The target was the MADS-box protein CMB1-like from pomegranate (Punica granatum), possibly only one domain of it. Its site comprised an exposed β-strand edge, a neighbouring helix and the loops around them.

Target sequence: MGRGKVELKRIENKINRQVSFAKRKSGLLKKAFELSVLCDVEVAAILFSSRGKLYEFSSSSSMASTIERYHRYTFANAESSQVTMDHMQSTYQEYVKLKTRVEALQRTQRNLLGEDLGQMSIKELEQLEHKMDKSLKHIRSTKIQHMLNQVADLQKKV

Starting minibinder, 86 residues: MEKILYFDDILIFNPDEITEEEKDEAIEKIVEKIFKKKNPNLIILASKGGEYFLLSLNPKSDKEYSEEKLKEILEILREIFEIFKQ

Structure prediction before any mutation:
């Protein structure tokens, strides 16, 4: 009576919790989106499942800063938040790797467009300058070739 | 661990262990701190089942929210707590 019945009930409760997680995830991320759209607030939301999977929403590119602020908090308060820290530290490291790759690509694009130069070292600016000069030489060469082709076309008419 | 923890820019709640009155008080504090006083904050909901919901909120402007908008914010936050508790 006791052991077999208790084990079935514990299994049933675990299954019910897992089935309802998808609904909670959908609802929580939807509400985070609603908050960002309706309430003039920048929102970043992260849901960790009991199995360690991460699901996220961000109304901007602020997700990395949200995780970084949380990471600084967890280092400063490790003893008081140990259970939360262990689970989230692993997920934080994975996110930082992906974020670092994305931000590096985005920074390169902005720098090529002449943006965010004030944060670059003199050496980094020199490297960018050489890259831009090379690109400009290629553009000039291509432009000259187009002009030569136009001249050739006009000479055929005449 | 306490039911509700308040740090400078982080608010941590365990909705599984708080009363409806304590939930209402926590939500009002979130509205006061983040939306009225314009302090960006990180909200963490933690369950005994090992789920965590992190919600970072940063108001975009210094303009005051209308009372109608503050009511909308309060209701959305209420729904978030209810959904996470399910």
């Amino acid at each position: 009576m006791g052991r077999g019945k208790v084990e079935l009930k514990r299994i049933e409760n675990k299954i019910n919790r897992q089935v309802s997680f998808a609904k909670r995830k959908s609802g929580l991320l939807k509400k985070a989106f609603e908050l960002s759209v309706l309430c003039d607030v920048e929102v970043a939301a992260i849901l960790f499942s009991s199995r360690g999977k991460l699901y996220e929403f961000s109304s901007s590119s602020s997700m990395a800063s949200t995780i970084e602020r949380y990471h600084r908090y967890t280092f400063a308060n490790a003893e008081s938040s140990q259970v939360t820290m262990d689970h989230m530290q692993s997920t934080y490291q994975e996110y930082v790797k992906l974020k670092t790759r994305v931000e590096a690509l985005q920074r390169t694009q902005r720098n090529l467009l002449g943006e965010d130069l004030g944060q670059m070292s003199i050496k980094e600016l020199e490297q960018l300058e050489h890259k831009m000069d090379k690109s400009l030489k290629h553009i000039r060469s291509t432009k000259i070739q187009h002009m030569l082709n136009q001249v050739a076309d006009l000479q055929k008419k005449v | 661990m306490e039911k509700i923890l308040y740090f400078d820019d982080i608010l941590i709640f365990n909705p599984d262990e708080i009363t409806e009155e304590e939930k209402d008080e926590a939500i009002e504090k979130i509205v006061e701190k983040i939306f009225k006083k314009k302090n960006p904050n990180l909200i963490i909901l933690a369950s005994k089942g090992g789920e965590y919901f992190l919600l970072s909120l940063n108001p975009k402007s210094d303009k005051e929210y209308s009372e109608e908008k503050l009511k909308e914010i309060l209701e959305i936050l209420r729904e978030i707590f209810e959904i996470f508790k399910q």

At the outset, the binder's third strand paired with the target's backbone from Glu42 to Phe48, while its second helix lay along the target's helix from Arg24 to Leu38. All structures and effects described here were computed, and none was measured experimentally.

The first candidate, with leucine in place of Met1, valine in place of Leu54 and lysine in place of Ile80, came out far behind the starting design in the prediction. No reliable complex emerged. Leu54 had paired with the target's Ile46 and touched Met88, and Ile80 had rested against target Lys31, where another lysine might be repelled. No one mutation could be blamed.

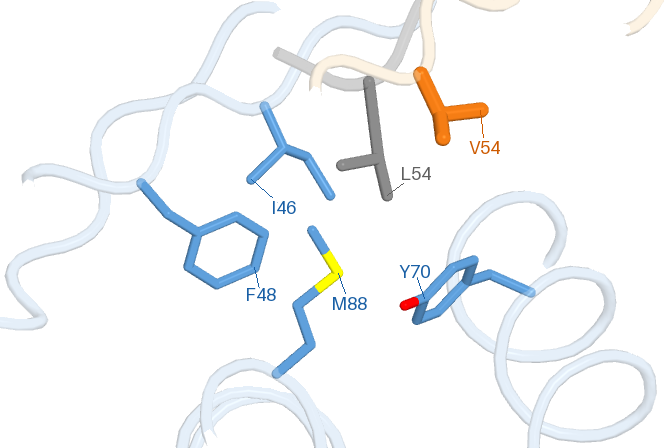
Valine in place of Leu54, overlaid on the earlier pose near target Ile46, Phe48 and Met88, with the old side chain gray, the new one orange and target residues blue. Each close-up shows one of several predicted models, with close polar atoms joined by dashes; the text goes by what most predictions agree on, which may be fewer bonds.

Aspartate in place of Glu51, aspartate in place of Tyr65 and tryptophan in place of Ile76 gave a large predicted loss. Asp51 kept the salt bridge to target Arg24, and Trp76 still met target Lys31 and Leu35, but Asp65 lacked the tyrosine's hydrogen bonds to the backbone of target Cys39 and Asp40. That lost anchor, or the tryptophan's bulk, may explain why the binder shifted.

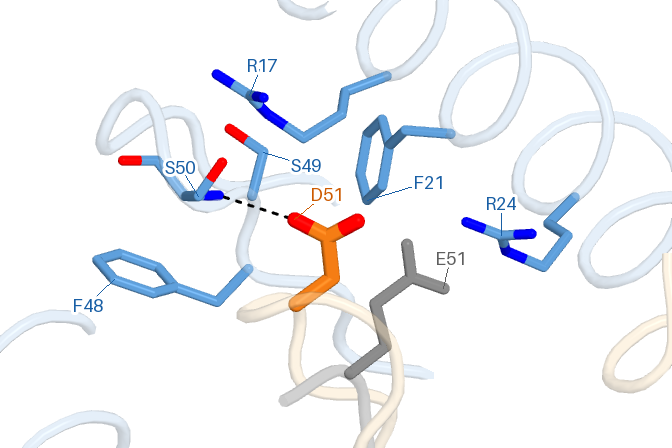
Aspartate in place of Glu51, with target Phe21, Arg24, Ser49 and Ser50.

Methionine in place of Leu54, tried alone, was expected to reduce affinity. The backbone bond to target Ile46 survived, but the side chain moved from target Met88 to Ile46 and the pose changed. Leucine's shape may have suited this spot better.

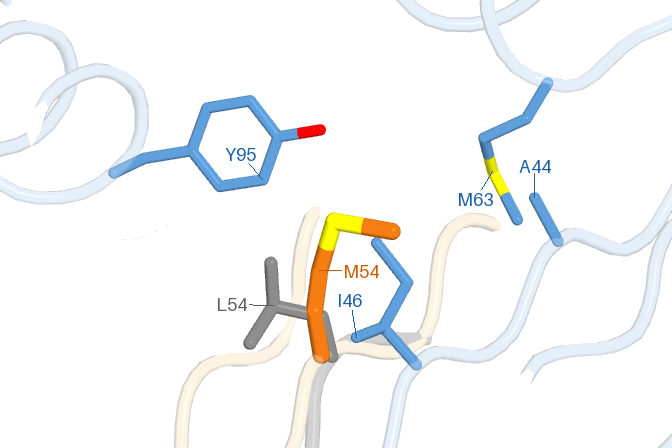
Methionine in place of Leu54 near target Ala44 and Ile46, with the old binder overlaid on the new pose.

Isoleucine in place of Ser56 came out ahead in the prediction and became the running best. Serine had offered only a backbone bond to target Ala44. Isoleucine kept it and added packing against target Ile67 and Tyr70, probably burying nonpolar surface that serine could not cover. The binder also resettled, bringing its Asn39 and Pro40 onto target Tyr73.

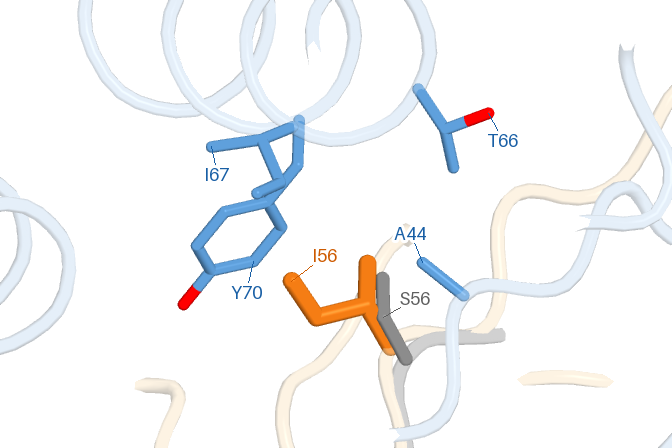
Isoleucine in place of Ser56 with target Ala44, Ile67 and Tyr70, the old binder overlaid on the new pose.

Alanine in place of Tyr52, aspartate in place of Glu72 and isoleucine in place of Glu79 left predicted affinity about level, and were not kept. Ala52 still paired with target Phe48, and Glu72 had only grazed target Leu38. Ile79 gave up a salt bridge to target Lys31 but also removed a charge near target Glu34, effects that may have cancelled.

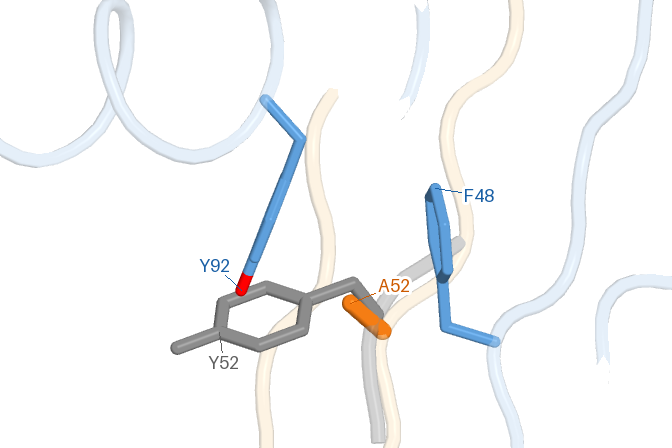
Alanine in place of Tyr52 with target Phe48 and Tyr92, the old binder overlaid on the new pose.

With arginine in place of Ile10, the model saw no real change, and the running best stood. The isoleucine had only brushed target Tyr70 and the arginine found no lasting partner, suggesting a peripheral position.

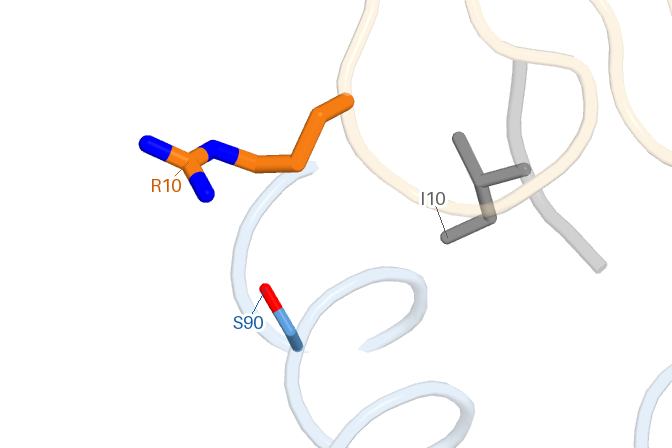
Arginine in place of Ile10 with target Ser90, the old binder overlaid on the new pose.

Serine in place of Leu57 made the binder much less likely to bind, by the model. Leucine had packed against target Val41 and Val43, which the small, polar serine hardly reached. Binder Phe35 also left Val41, and binder Asn39 left Tyr73, so position 57 appeared to hold a wider hydrophobic cluster together.

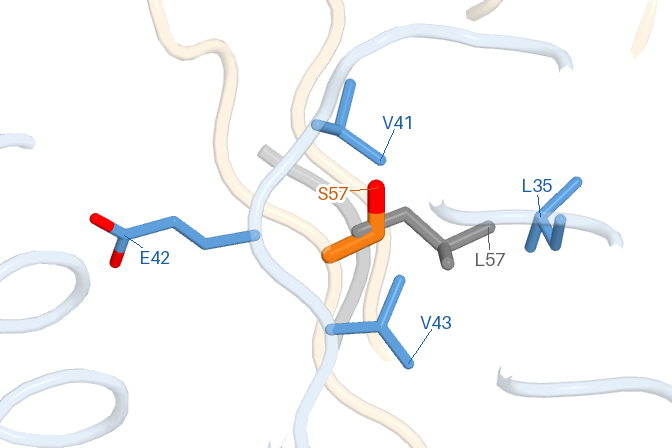
Serine in place of Leu57, with target Leu35, Val41 and Val43.

Leucine in place of Phe7 brought neither a predicted gain nor a loss, and was set aside. The ring's contact with target His87 disappeared, evidently at little cost.

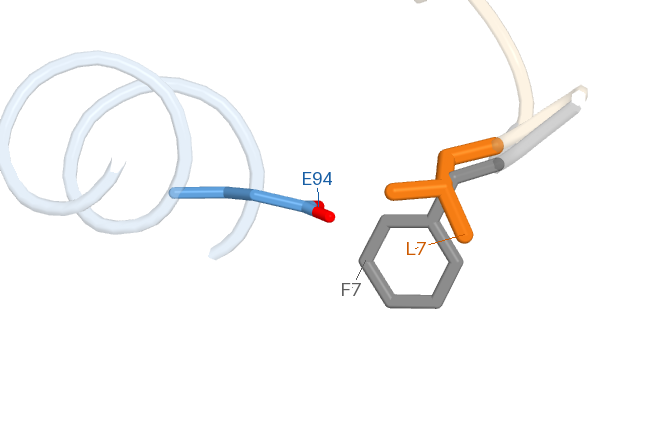
Leucine in place of Phe7 with target Glu94, the old binder overlaid on the new pose.

The candidate with arginine in place of Leu42, glutamine in place of Phe53 and aspartate in place of Glu72 fell behind in the prediction. Arg42 lost the leucine's contact with target Tyr70. Phe53 had spanned target Leu28, Ala45 and Leu47, whereas glutamine reached only Leu47. Either loss of nonpolar packing could have mattered, while Asp72 had already appeared in a neutral candidate.

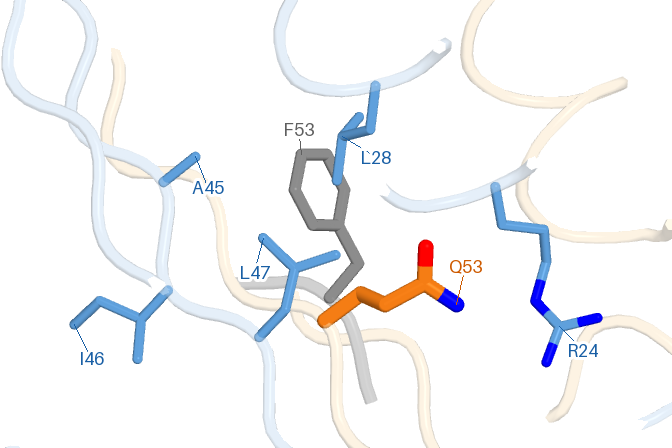
Glutamine in place of Phe53, with target Leu28, Ala45 and Leu47.

Isoleucine in place of Phe35 produced a predicted loss. The shorter side chain no longer reached target Val41, the pose moved, and binder Asn39 came away from target Tyr73. Hydrophobicity without the ring's reach seemed insufficient here.

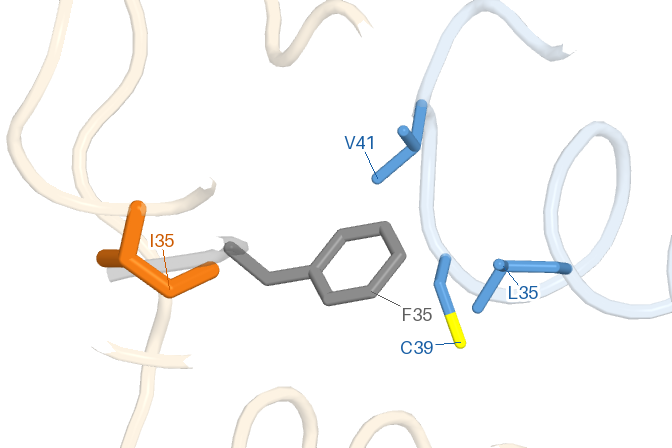
Isoleucine in place of Phe35, with target Leu35, Cys39 and Val41.

Histidine in place of Leu42, valine in place of Phe53 and histidine in place of Asn58 were together expected to reduce affinity. His42 traded packing on target Tyr70 for a hydrogen bond, and Val53 lost target Ala45. His58 stayed paired with target Glu42 and touched Tyr73, but lacked the asparagine's bonds involving target Thr66 and Arg69. The new contacts apparently did not repay the old.

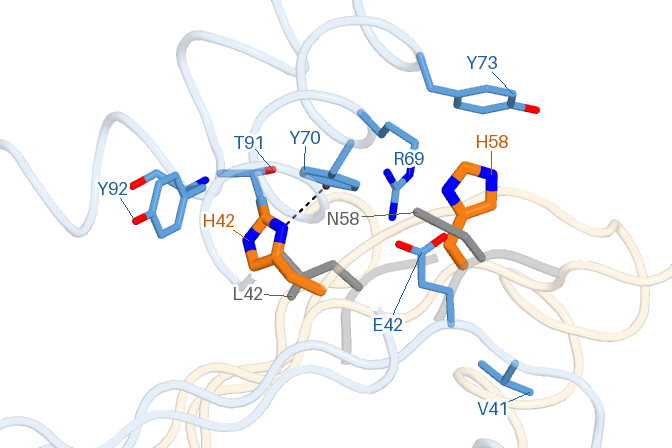
Histidines in place of Asn58 and Leu42, with target Glu42, Arg69, Tyr70, Tyr73 and Thr91.

Glutamate in place of Leu57, glutamine in place of Tyr65 and valine in place of Ile83 led to a large predicted loss. The model could not place the binder with confidence. A charge against target Val41 and Val43 was a plausible cause, given the result with serine. However, Tyr65 had also gripped target Cys39 and Asp40, and Ile83 had nestled among target Arg24, Gly27, Leu28 and Lys31.

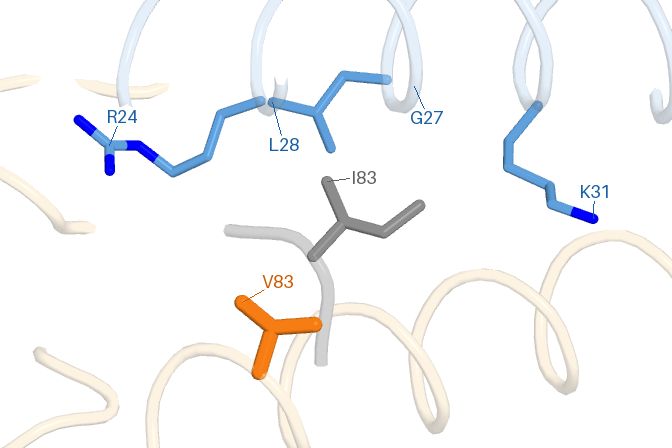
Valine in place of Ile83, overlaid on the earlier pose with target Arg24, Gly27, Leu28 and Lys31.

Aspartate in place of Pro59, arginine in place of Glu72 and phenylalanine in place of Ile80 came out far behind in the prediction. Asp59 lost the proline's backbone bond to target Arg69. Arg72 formed a salt bridge with target Glu34 but sat near the like-charged Lys31, and Phe80 added contact with target Leu28. The binder shifted and its Asn39 and Pro40 left target Tyr73, which may have outweighed those additions.

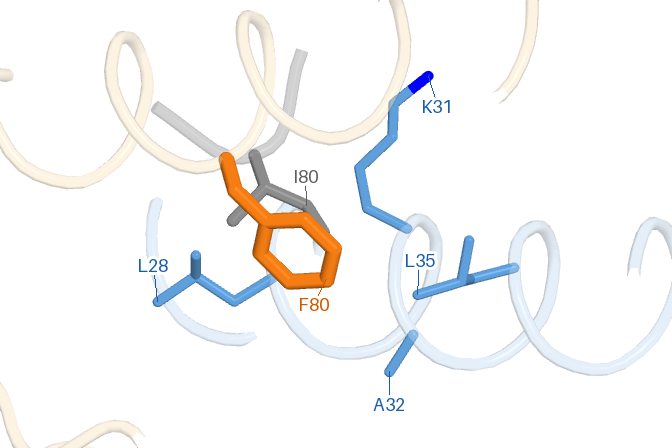
Phenylalanine in place of Ile80, with target Leu28, Lys31, Ala32 and Leu35.

With tyrosine in place of Asn39, valine in place of Pro40 and glutamate in place of Ile76, the binder was less likely to bind, by the model. Tyr39 lost the hydrogen bond to target Tyr73, and Val40 moved from target Tyr70 and Tyr73 to Val41 in an altered pose. Glu76 bridged to target Lys31 but approached Glu34, probably a mixed bargain.

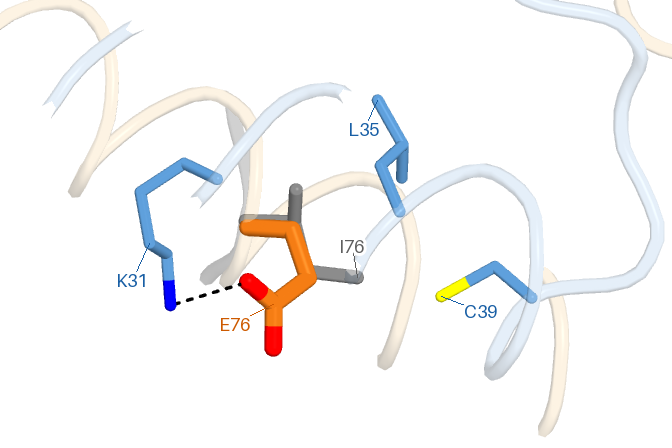
Glutamate in place of Ile76 with target Lys31, Leu35 and Cys39, the old binder overlaid on the new pose.

Threonine in place of Asp9, lysine in place of Gly49 and isoleucine in place of Leu57 were expected to enhance affinity, and all three entered the running best. Thr9 hydrogen-bonded to target Tyr70, which aspartate had scarcely touched. Ile57 kept target Val41 but not Val43, and Lys49 brought a positive charge near target Arg24. The new hydrogen bond was the most evident benefit, though no candidate isolated it.

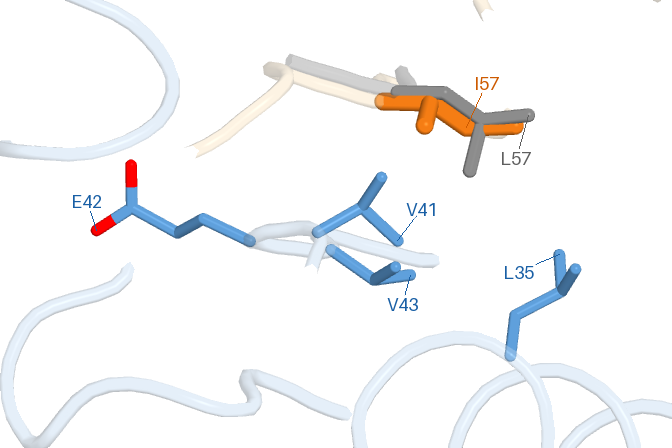
Isoleucine in place of Leu57, with target Leu35, Val41 and Val43.

Methionine in place of Ile80 registered a predicted loss. It kept contact with target Lys31 and added Ala32, yet binder Asn39 lost its hydrogen bond to target Tyr73 and binder Pro40 left Tyr70 and Tyr73. The local contacts did not explain the result, so the cost may have arisen across the interface.

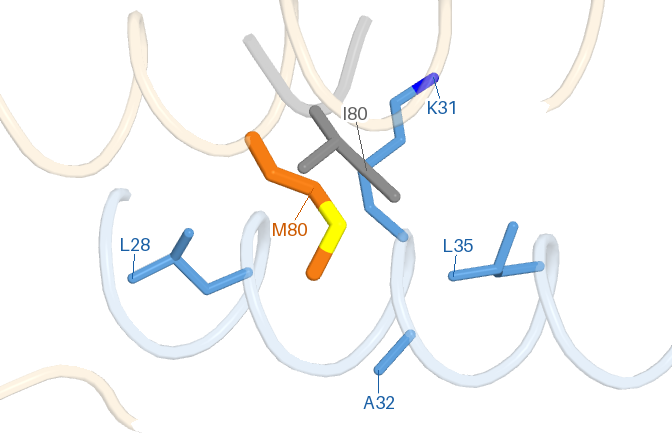
Methionine in place of Ile80, with target Leu28, Lys31, Ala32 and Leu35.

The best design overall carried Thr9, Lys49, Ile56 and Ile57. It came out ahead of the start in the prediction, with a confidently modelled interface.

Final sequence: MEKILYFDTILIFNPDEITEEEKDEAIEKIVEKIFKKKNPNLIILASKKGEYFLLIINPKSDKEYSEEKLKEILEILREIFEIFKQ

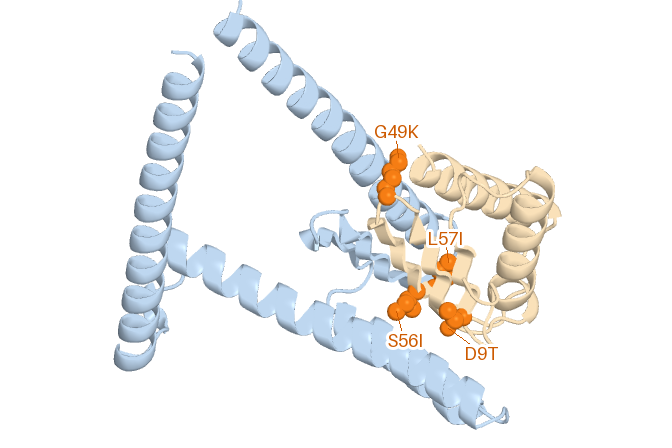
The final complex, with the target pale blue, the binder pale orange and the side chains that differ from the start as orange spheres.

The predictions favored a binder strand paired with target Glu42, Ala44, Ile46 and Phe48 and furnished with hydrophobic side chains. Binder position 56 did better with isoleucine against target Ile67 and Tyr70, position 57 suited leucine or isoleucine over target Val41, and Phe35, Leu54 and Ile80 each outperformed the single replacement tested alone. Evidence from combined mutations also supported keeping binder Phe53 over target Leu28, Tyr65 at the target's Cys39 loop, Asn58 beside target Arg69, and Ile76 and Ile83 along the target helix. Around target Tyr70 and Tyr73, the favored binder residues were Thr9 and Asn39 for hydrogen bonds, and Pro40 and Leu42 for packing.

The model argued against polar residues at binder position 57, a shorter side chain at 35, and changes that pulled the binder away from target Tyr73. New charges near the target's Lys31 and Glu34 appeared only in losing combinations, perhaps because attracting one meant approaching the other.